# Antibody Fv variants against an NlpC/P60 domain-containing protein

The target was an NlpC/P60 domain-containing protein from Bacteroidota.

Target sequence: MDCSGFTQQVARLVGIVLPRDASQQIEKGTEIGFLAEAKVSDLAFFDNEEGRITHTGVLLGNDKIIHSSGKVRIDRIDQQGIFNQELQKYTHRLRVLKNIVG

Starting Fv, with VH and VL each numbered sequentially: VH: QVELVQSGAEVKKPGESLKISCKGSGYEFEVSGMGWVRQAPGKGLEWMGEILAEISKTEYSPSFQGQVTISADKSISTAYLQWSSLKASDTAMYYCARVESFIWAILYWGQGTLVTVSS VL: DIALTQPASVSGSPGQSITISCTGTSSNIGGGNYVSWYQQHPGKAPKLMIYEDSERPSGVSNRFSGSKSGNTASLTISGLQAEDEADYYCSSGDSSGIIIVFGGGTKLTVL

Computed backbone of the complex, before any changes:
Amino acid sequence: MDCSGFTQQVARLVGIVLPRDASQQIEKGTEIGFLAEAKVSDLAFFDNEEGRITHTGVLLGNDKIIHSSGKVRIDRIDQQGIFNQELQKYTHRLRVLKNIVG
Amino acid sequence: QVELVQSGAEVKKPGESLKISCKGSGYEFEVSGMGWVRQAPGKGLEWMGEILAEISKTEYSPSFQGQVTISADKSISTAYLQWSSLKASDTAMYYCARVESFIWAILYWGQGTLVTVSS
Amino acid sequence: DIALTQPASVSGSPGQSITISCTGTSSNIGGGNYVSWYQQHPGKAPKLMIYEDSERPSGVSNRFSGSKSGNTASLTISGLQAEDEADYYCSSGDSSGIIIVFGGGTKLTVL
Repeated sequence: MDCSGFTQQVARLVGIVLPRDASQQIEKGTEIGFLAEAKVSDLAFFDNEEGRITHTGVLLGNDKIIHSSGKVRIDRIDQQGIFNQELQKYTHRLRVLKNIVG
Repeated sequence: QVELVQSGAEVKKPGESLKISCKGSGYEFEVSGMGWVRQAPGKGLEWMGEILAEISKTEYSPSFQGQVTISADKSISTAYLQWSSLKASDTAMYYCARVESFIWAILYWGQGTLVTVSS
Repeated sequence: DIALTQPASVSGSPGQSITISCTGTSSNIGGGNYVSWYQQHPGKAPKLMIYEDSERPSGVSNRFSGSKSGNTASLTISGLQAEDEADYYCSSGDSSGIIIVFGGGTKLTVL
């Protein structure tokens, strides 16, 4: 299951219907300016060097994100993006945070 | 310092059940993938599957789906590999493996648990 | 899925360089899936030698190097030493990207 399909399924559990593609999912909800203001269940969207949305995930709080990149994983997230502790590098660049539940 | 410590060697008969363990320390156990690798005597390495303990999400290699159960108890940072009915062909060394799934790499290995199944 | 292909054995003399190949398909290695290499001495657990195709973990000698081209990854050991005699395995993601697959293993003999 890819990242946007995973996010779509998680959103469905809380009664939110999301589009299939991450680039369409980003149009839903209310934008959050800073990660410190985000809540559990808020969405994070990630872009490439060209600004195209390429990835999405669901915030778990405590600077953690759950997302599907081939398989489901939990990683740290900060204002720059998803940080892989083992590899000591960012794997995804944070573009925008969204509240979809209210 | 990351450490993976496995339970001791087992000698079993066909048809018996078995649960072996792997305790991880020195990292955030519940949010890191823990896998299992089989090595039959004189043979190569075989990936069995992996668990993400925080959400109890397992992924099995097709060859092992339905043959074993991978589980974890995150309160004691321990993963398990379990058979309900052992076969002689289950005789092997079993390694637990701390996985970085982003790159399909096993960063740390347990010391191994030898399981011998004979009548 | 299909195991990665390695030669069953390779040999070299002390001081020489040797290369071990690991060949997959266009849907795994050729598709960009990262390759790792493990060294296993008799009776011991495997040890990670190379990850992300060419990166060395801390504590691994720079005599070990990895590369990848097309469907094939390579582990090169320069300045071959007796202690390098071991079994070597490659690994990568399968075609689905969910499962780790290993090569069949290569026995390195130092003559």

All structures and outcomes described here were computed, and none was measured in the laboratory.

## CDR-H2 and CDR-H1 around target Val72

In trial 1, the predicted affinity of the VH p.Lys57Leu variant rose above that of the starting design. This CDR-H2 position rested against target Val72 as either lysine or leucine. Leucine probably suited the nonpolar valine better because it offered a hydrocarbon surface without bringing a charge along. Nearby, VH Ile55 lost its contact with target Ile66. The variant became the template, meaning the best design so far, on which subsequent edits were made.

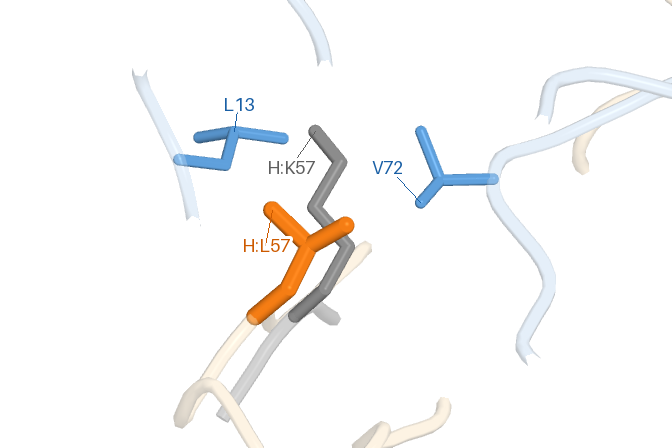
VH p.Lys57Leu beside target Leu13 and Val72, with the old side chain in gray, the new one in orange and target residues in blue. Each close-up shows one of several predicted models, with close polar atoms joined by dashes; the text goes by what most predictions agree on, which may be fewer bonds.

In trial 2, introducing VH p.Gly33Tyr was predicted to raise binding to the target. Glycine at this CDR-H1 position had made no lasting contact, whereas tyrosine lay against target Lys71 and hydrogen-bonded to the backbone of target Val72. The gain plausibly came from a ring that could cover the lysine's aliphatic stem while placing a hydroxyl at the target strand. The edit was carried forward.

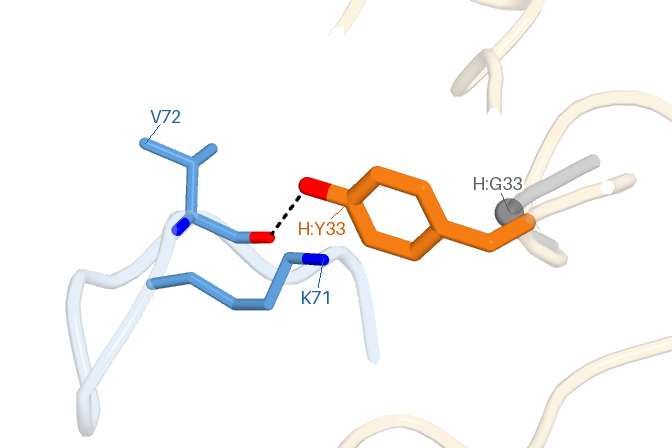
VH p.Gly33Tyr with target Lys71 and Val72.

## CDR-H3 and CDR-H1 across the target's loops and strands

In the VH p.Arg98Tyr variant of trial 3, the modelled interaction with the target was preserved. Arginine, at the base of CDR-H3, had leaned on target Glu86 and formed a salt bridge with it. Tyrosine kept the close contact and supplied a hydrogen bond instead, suggesting that a neutral donor could serve this carboxylate about as well as a cation. The template retained arginine.

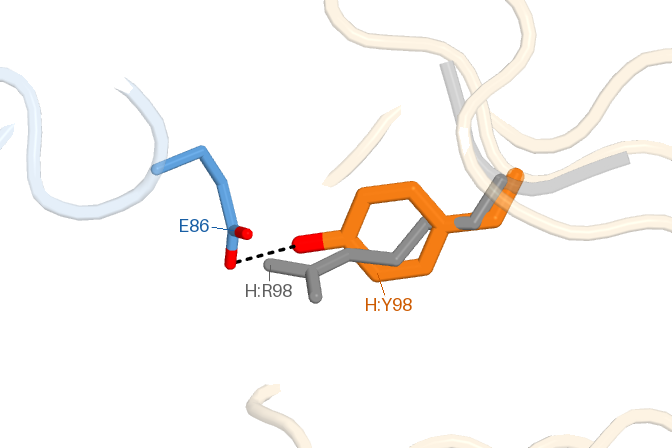
VH p.Arg98Tyr with target Glu86.

In trial 4, the computed affinity of the VH p.Glu28Trp variant stayed level with the template. The CDR-H1 glutamate had formed salt bridges with target Lys64 and Arg76, and tryptophan lay against the same residues. Target Lys64 also gained a contact with VH Val31 and a salt bridge with VH Glu54. These new interactions may have offset the lost ion pairs. The edit was not kept.

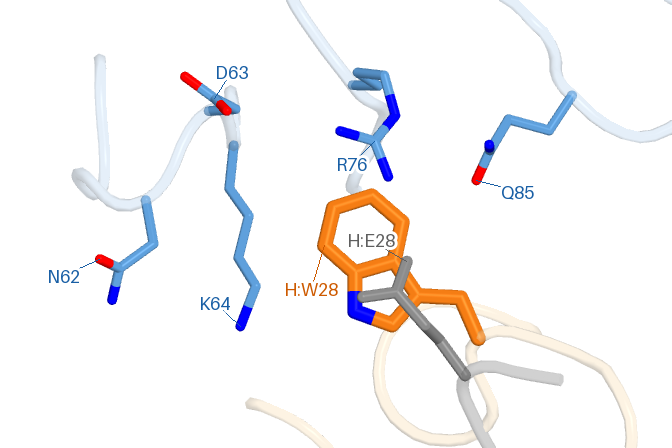
VH p.Glu28Trp with target Asn62, Asp63, Lys64, Arg76 and Gln85.

In trial 5, introducing VH p.Ile103His was predicted to lower binding sharply. The CDR-H3 isoleucine had sat against target Leu87, but histidine left that residue and only grazed target Glu86. VH Arg98 lost its hold on the same glutamate, and the like charge of VH Glu100 came close to it, although the backbone of VH Phe102 gained a hydrogen bond to it. Target Lys64 switched partners from VH Glu28 to VH Glu30. Replacing a hydrophobic contact with a polar ring seemed to have unsettled the fit of CDR-H3, and isoleucine was retained.

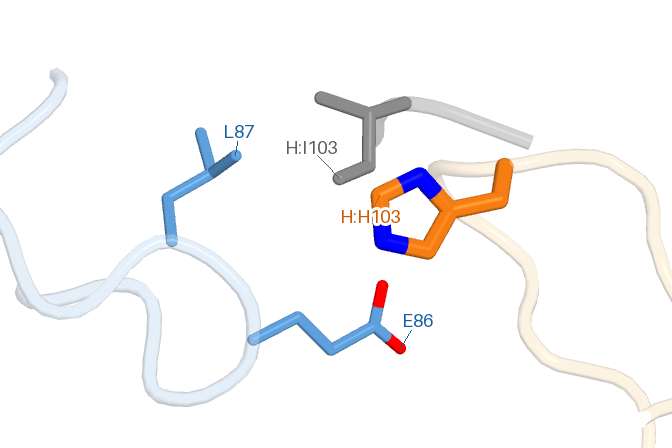
VH p.Ile103His with target Glu86 and Leu87.

In the VH p.Tyr33Phe variant of trial 6, the predicted interaction was greatly weakened. Phenylalanine lacks the hydroxyl through which tyrosine presumably bonded to the backbone of target Val72. The variant could not be placed reliably on the target, however, so its contacts were unknown and the importance of that bond remained an inference. Tyrosine stayed in the template.

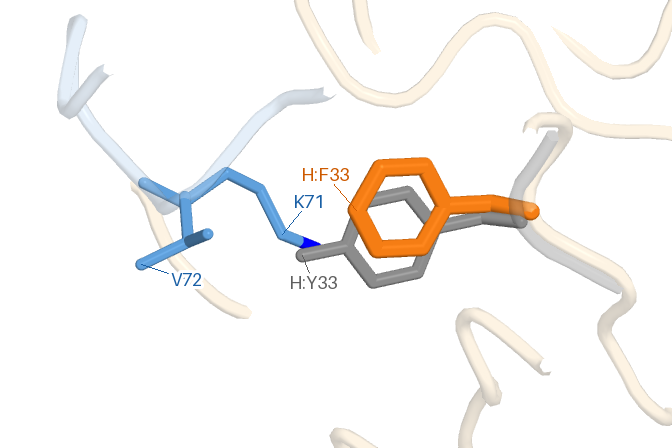
VH p.Tyr33Phe, with the variant superposed on the template's pose, beside target Lys71 and Val72.

In trial 7, the expected affinity of the VH p.Val31Ile/p.Phe102Gln variant rose above the template. In CDR-H1, isoleucine kept valine's contact with target Ile74 while offering a slightly larger nonpolar surface. In CDR-H3, phenylalanine had touched target Thr91, whereas glutamine lay along target Arg73 and hydrogen-bonded to target Asn84, polar neighbors well suited to an amide. VH Glu28 lost its salt bridge with target Lys64. Either edit, or both, could have produced the gain, and they entered the template together.

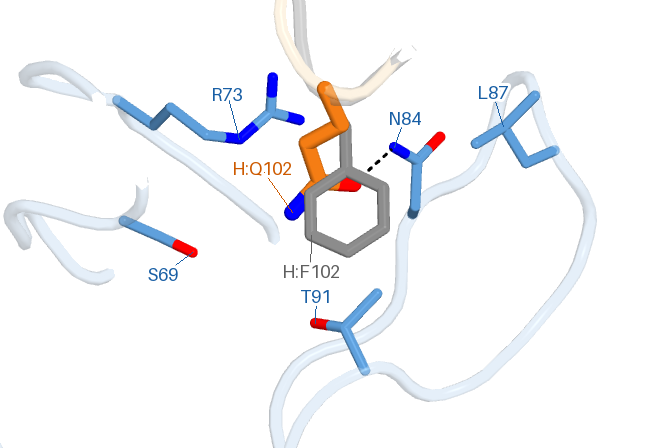
VH p.Phe102Gln with target Ser69, Arg73, Asn84, Leu87 and Thr91.

## The patch at target Ile66 and Ile74, and the interface rim

In trial 8, introducing VH p.Ile55Thr lowered the computed binding. In this template, the CDR-H2 isoleucine was again in contact with target Ile66, while threonine only brushed target Ile66 and Ile74. Threonine is also branched but is shorter and more polar, so it probably covered this hydrophobic patch less well. The edit was set aside.

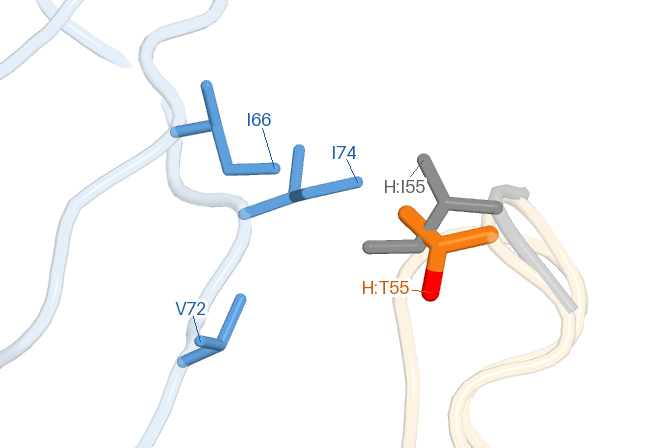
VH p.Ile55Thr with target Ile66, Val72 and Ile74.

In the VH p.Ile31Leu/VL p.Glu52Arg variant of trial 9, the modelled interaction was weakened. Leucine maintained the contact with target Ile74. In CDR-L2, arginine replaced a salt bridge to target Lys89 with a close approach of positive charges. VH Arg98 lost its salt bridge to target Glu86, and VH Ile103 parted from target Leu87. New contacts joined VH Ser32, Glu54 and Ile55 to target Glu86, Lys64 and Ile74, respectively. Repulsion and a loosened CDR-H3 were plausible causes, but the effects of the edits could not be separated. Neither was kept.

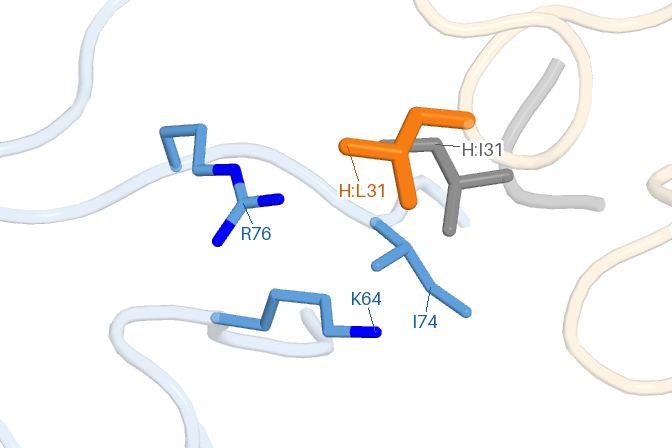
VH p.Ile31Leu with target Lys64, Ile74 and Arg76.

In trial 10, the predicted affinity of the VH p.Met34Leu variant remained about equal to the template's. Neither residue made a persistent target contact. This CDR-H1 position usually faces into the antibody domain, where a conservative hydrophobic exchange could have little effect on the interface. Methionine was retained.

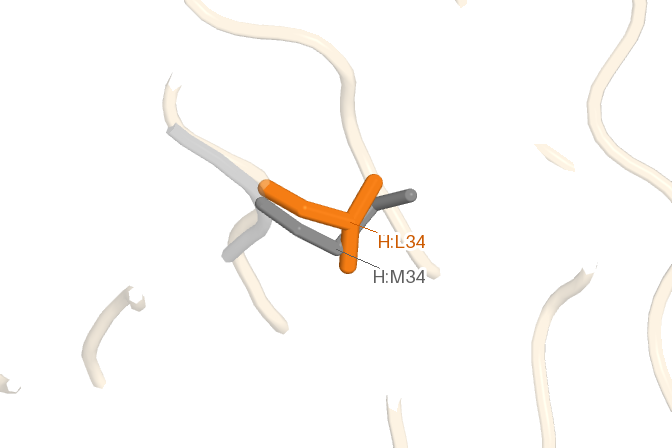
VH p.Met34Leu, with no target residue near enough to be drawn.

In trial 11, introducing VH p.Glu28Asp/p.Ser101Thr was expected to leave binding intact. Aspartate kept the salt bridge to target Arg76, and threonine, in CDR-H3, reproduced serine's contact with target Lys71 and hydrogen bond to target Arg73. Elsewhere, VH Glu54 and Glu59 paired with target Lys64 and Lys71, respectively, VH Ile55 reached target Ile74, and VL Glu52 lost its salt bridge to target Lys89. Conserving the carboxylate and hydroxyl probably explained the even result. The template was unchanged.

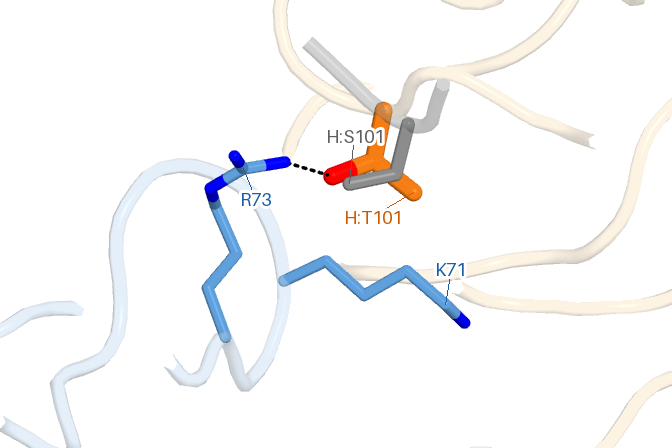
VH p.Ser101Thr with target Lys71 and Arg73.

## The CDR3 loops and CDR-H1 near target Gly70 to Arg73

In the VL p.Gly97Ile variant of trial 12, the computed interaction was preserved. The CDR-L3 glycine had only skimmed target Gly70, and isoleucine found no stable partner, so its added bulk apparently went unused. A salt bridge formed between VH Glu54 and target Lys64, while that between VL Glu52 and target Lys89 disappeared. The edit was not carried forward.

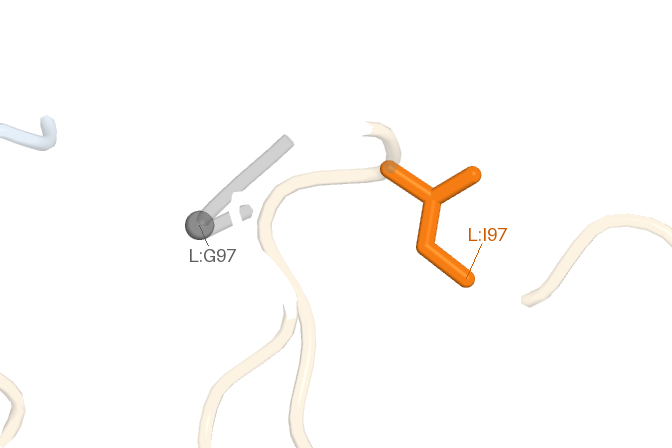
VL p.Gly97Ile, with the template superposed on the variant's pose and no target residue near enough to be drawn.

In trial 13, the predicted affinity of the VH p.Glu100Arg variant sank far below the template. The CDR-H3 glutamate had formed a salt bridge with target Arg73, hydrogen-bonded to target Asn84 and touched target Leu87. Arginine lay against target Glu86 and Leu87 but made neither polar bond. Also lost were the salt bridges from VH Arg98 to target Glu86 and from VL Glu52 to target Lys89, along with the contact of VH Ile103 with target Leu87. New contacts from VH Glu30, Ile31 and Glu54 to target Lys64 did not compensate. Reversing the charge opposite target Arg73 probably disrupted the seating of the loop, and glutamate was retained.

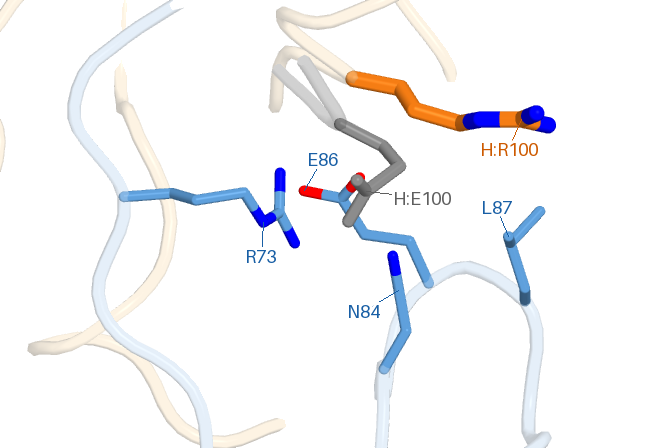
VH p.Glu100Arg with target Arg73, Asn84, Glu86 and Leu87.

In trial 14, introducing VH p.Gln102Tyr/p.Leu107Tyr greatly lowered the modelled binding. VH Tyr102 spread over target Ser69, Arg73, Leu87 and Thr91 but lacked glutamine's hydrogen bond to target Asn84. Further along CDR-H3, VH Tyr107 contacted target Glu86 as leucine had. VH Ile103 lost target Leu87, while VH Glu54 gained a salt bridge to target Lys64. The added aromatic bulk may have crowded the isoleucine away from its partner, although neither edit was tested alone. Both were discarded.

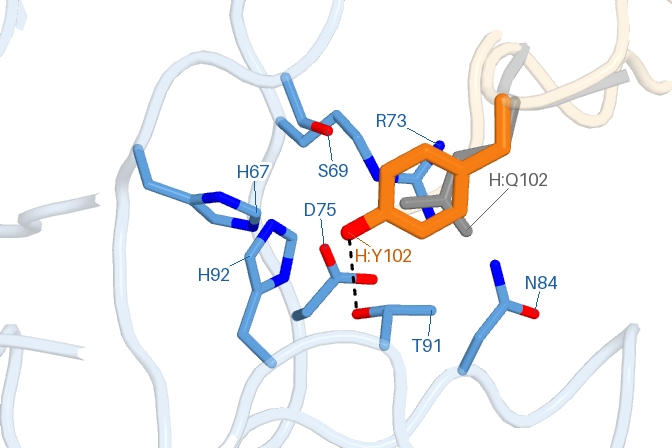
VH p.Gln102Tyr with target His67, Ser69, Arg73, Asp75, Asn84, Thr91 and His92.

In the VH p.Tyr33Val variant of trial 15, the predicted interaction was weakened. Valine kept neither the contact with target Lys71 nor the hydrogen bond to the backbone of target Val72, although framework residue VL Tyr51 gained a contact with target Leu87. Glycine, phenylalanine and valine had each fared worse than tyrosine, consistent with a need for both reach and a hydroxyl. The contacts did not explain why phenylalanine cost more than valine. Tyrosine was kept.

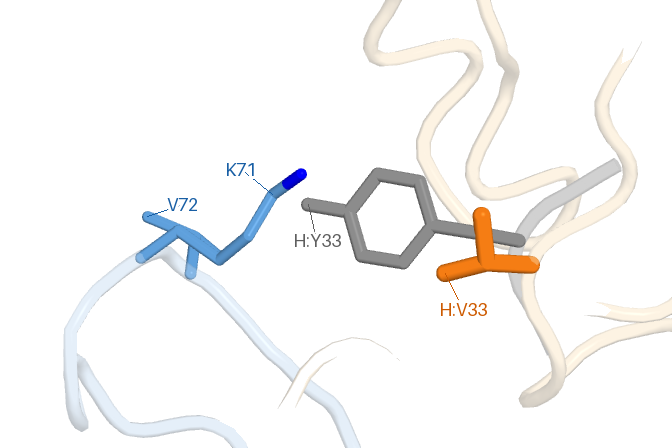
VH p.Tyr33Val with target Lys71 and Val72.

In trial 16, the expected affinity of the VL p.Gly97Asn variant stayed level with the template. Glycine's marginal contact with target Gly70 disappeared, and asparagine did not settle against the target. Neighboring VL Ile98 exchanged its backbone hydrogen bond to target Lys71 for a packing contact, and the salt bridges shifted as in trial 12. The position thus seemed indifferent to both the polar and the nonpolar replacement, and glycine remained.

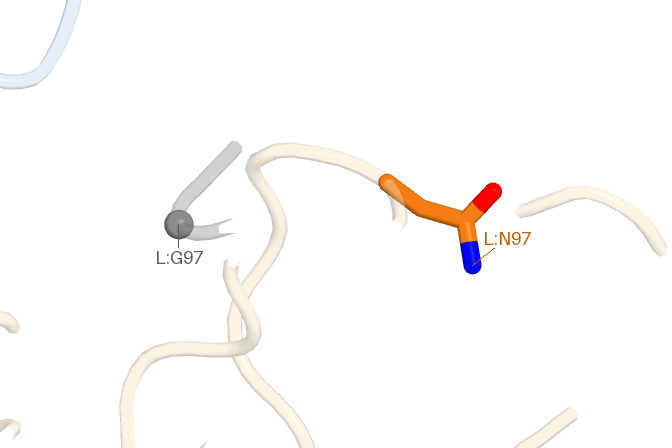
VL p.Gly97Asn, with the template superposed on the variant's pose and no target residue near enough to be drawn.

## The interface as a whole

The best design overall was the template from trial 7, carrying VH p.Val31Ile/p.Gly33Tyr/p.Lys57Leu/p.Phe102Gln with VL unchanged. Its predicted binding was far better than that of the starting design, and its interface was modelled with moderate confidence.

Final Fv sequence: VH: QVELVQSGAEVKKPGESLKISCKGSGYEFEISYMGWVRQAPGKGLEWMGEILAEISLTEYSPSFQGQVTISADKSISTAYLQWSSLKASDTAMYYCARVESQIWAILYWGQGTLVTVSS VL: DIALTQPASVSGSPGQSITISCTGTSSNIGGGNYVSWYQQHPGKAPKLMIYEDSERPSGVSNRFSGSKSGNTASLTISGLQAEDEADYYCSSGDSSGIIIVFGGGTKLTVL

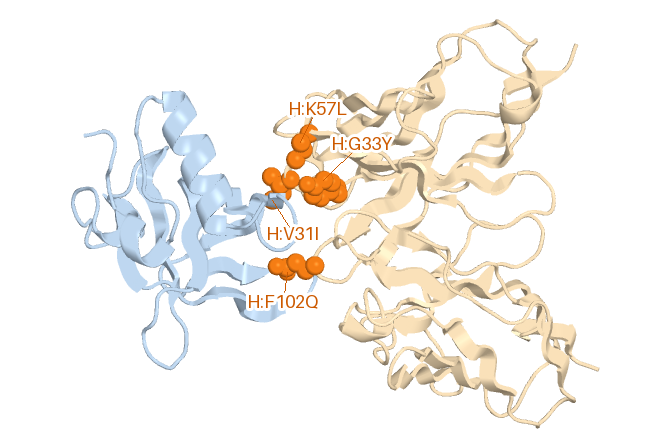
The whole final complex, with the target in pale blue, the Fv in pale orange and side chains that differ from the start as orange spheres.

The predictions favored a binder that used mainly VH to engage the target from Lys71 to Ile74 and from Asn84 to Leu87. The clearest preferences were for tyrosine at VH 33, reaching target Lys71 and the Val72 backbone, an acidic side chain at VH 100, facing target Arg73 and Asn84, and an aliphatic one at VH 103, against target Leu87. That last contact was lost in several poorer variants, even when the edits lay elsewhere.

Aliphatic residues were also favored at VH 55 and 57, over target Ile66 and Val72. Isoleucine at VH 31, on target Ile74, and glutamine at VH 102, bonded to target Asn84, were supported only as a pair. VH 28, 34, 98 and 101 and VL 97 tolerated the replacements tried, and salt bridges to target Lys64 and Lys89 came and went without tracking the outcome.

The predictions argued against removing the hydroxyl or ring at VH 33, placing polar residues at VH 55 or 103, and putting a positive charge at VH 100. Less directly, because the edits were combined, they also disfavored arginine at VL 52 beside target Lys89 and paired tyrosines at VH 102 and 107.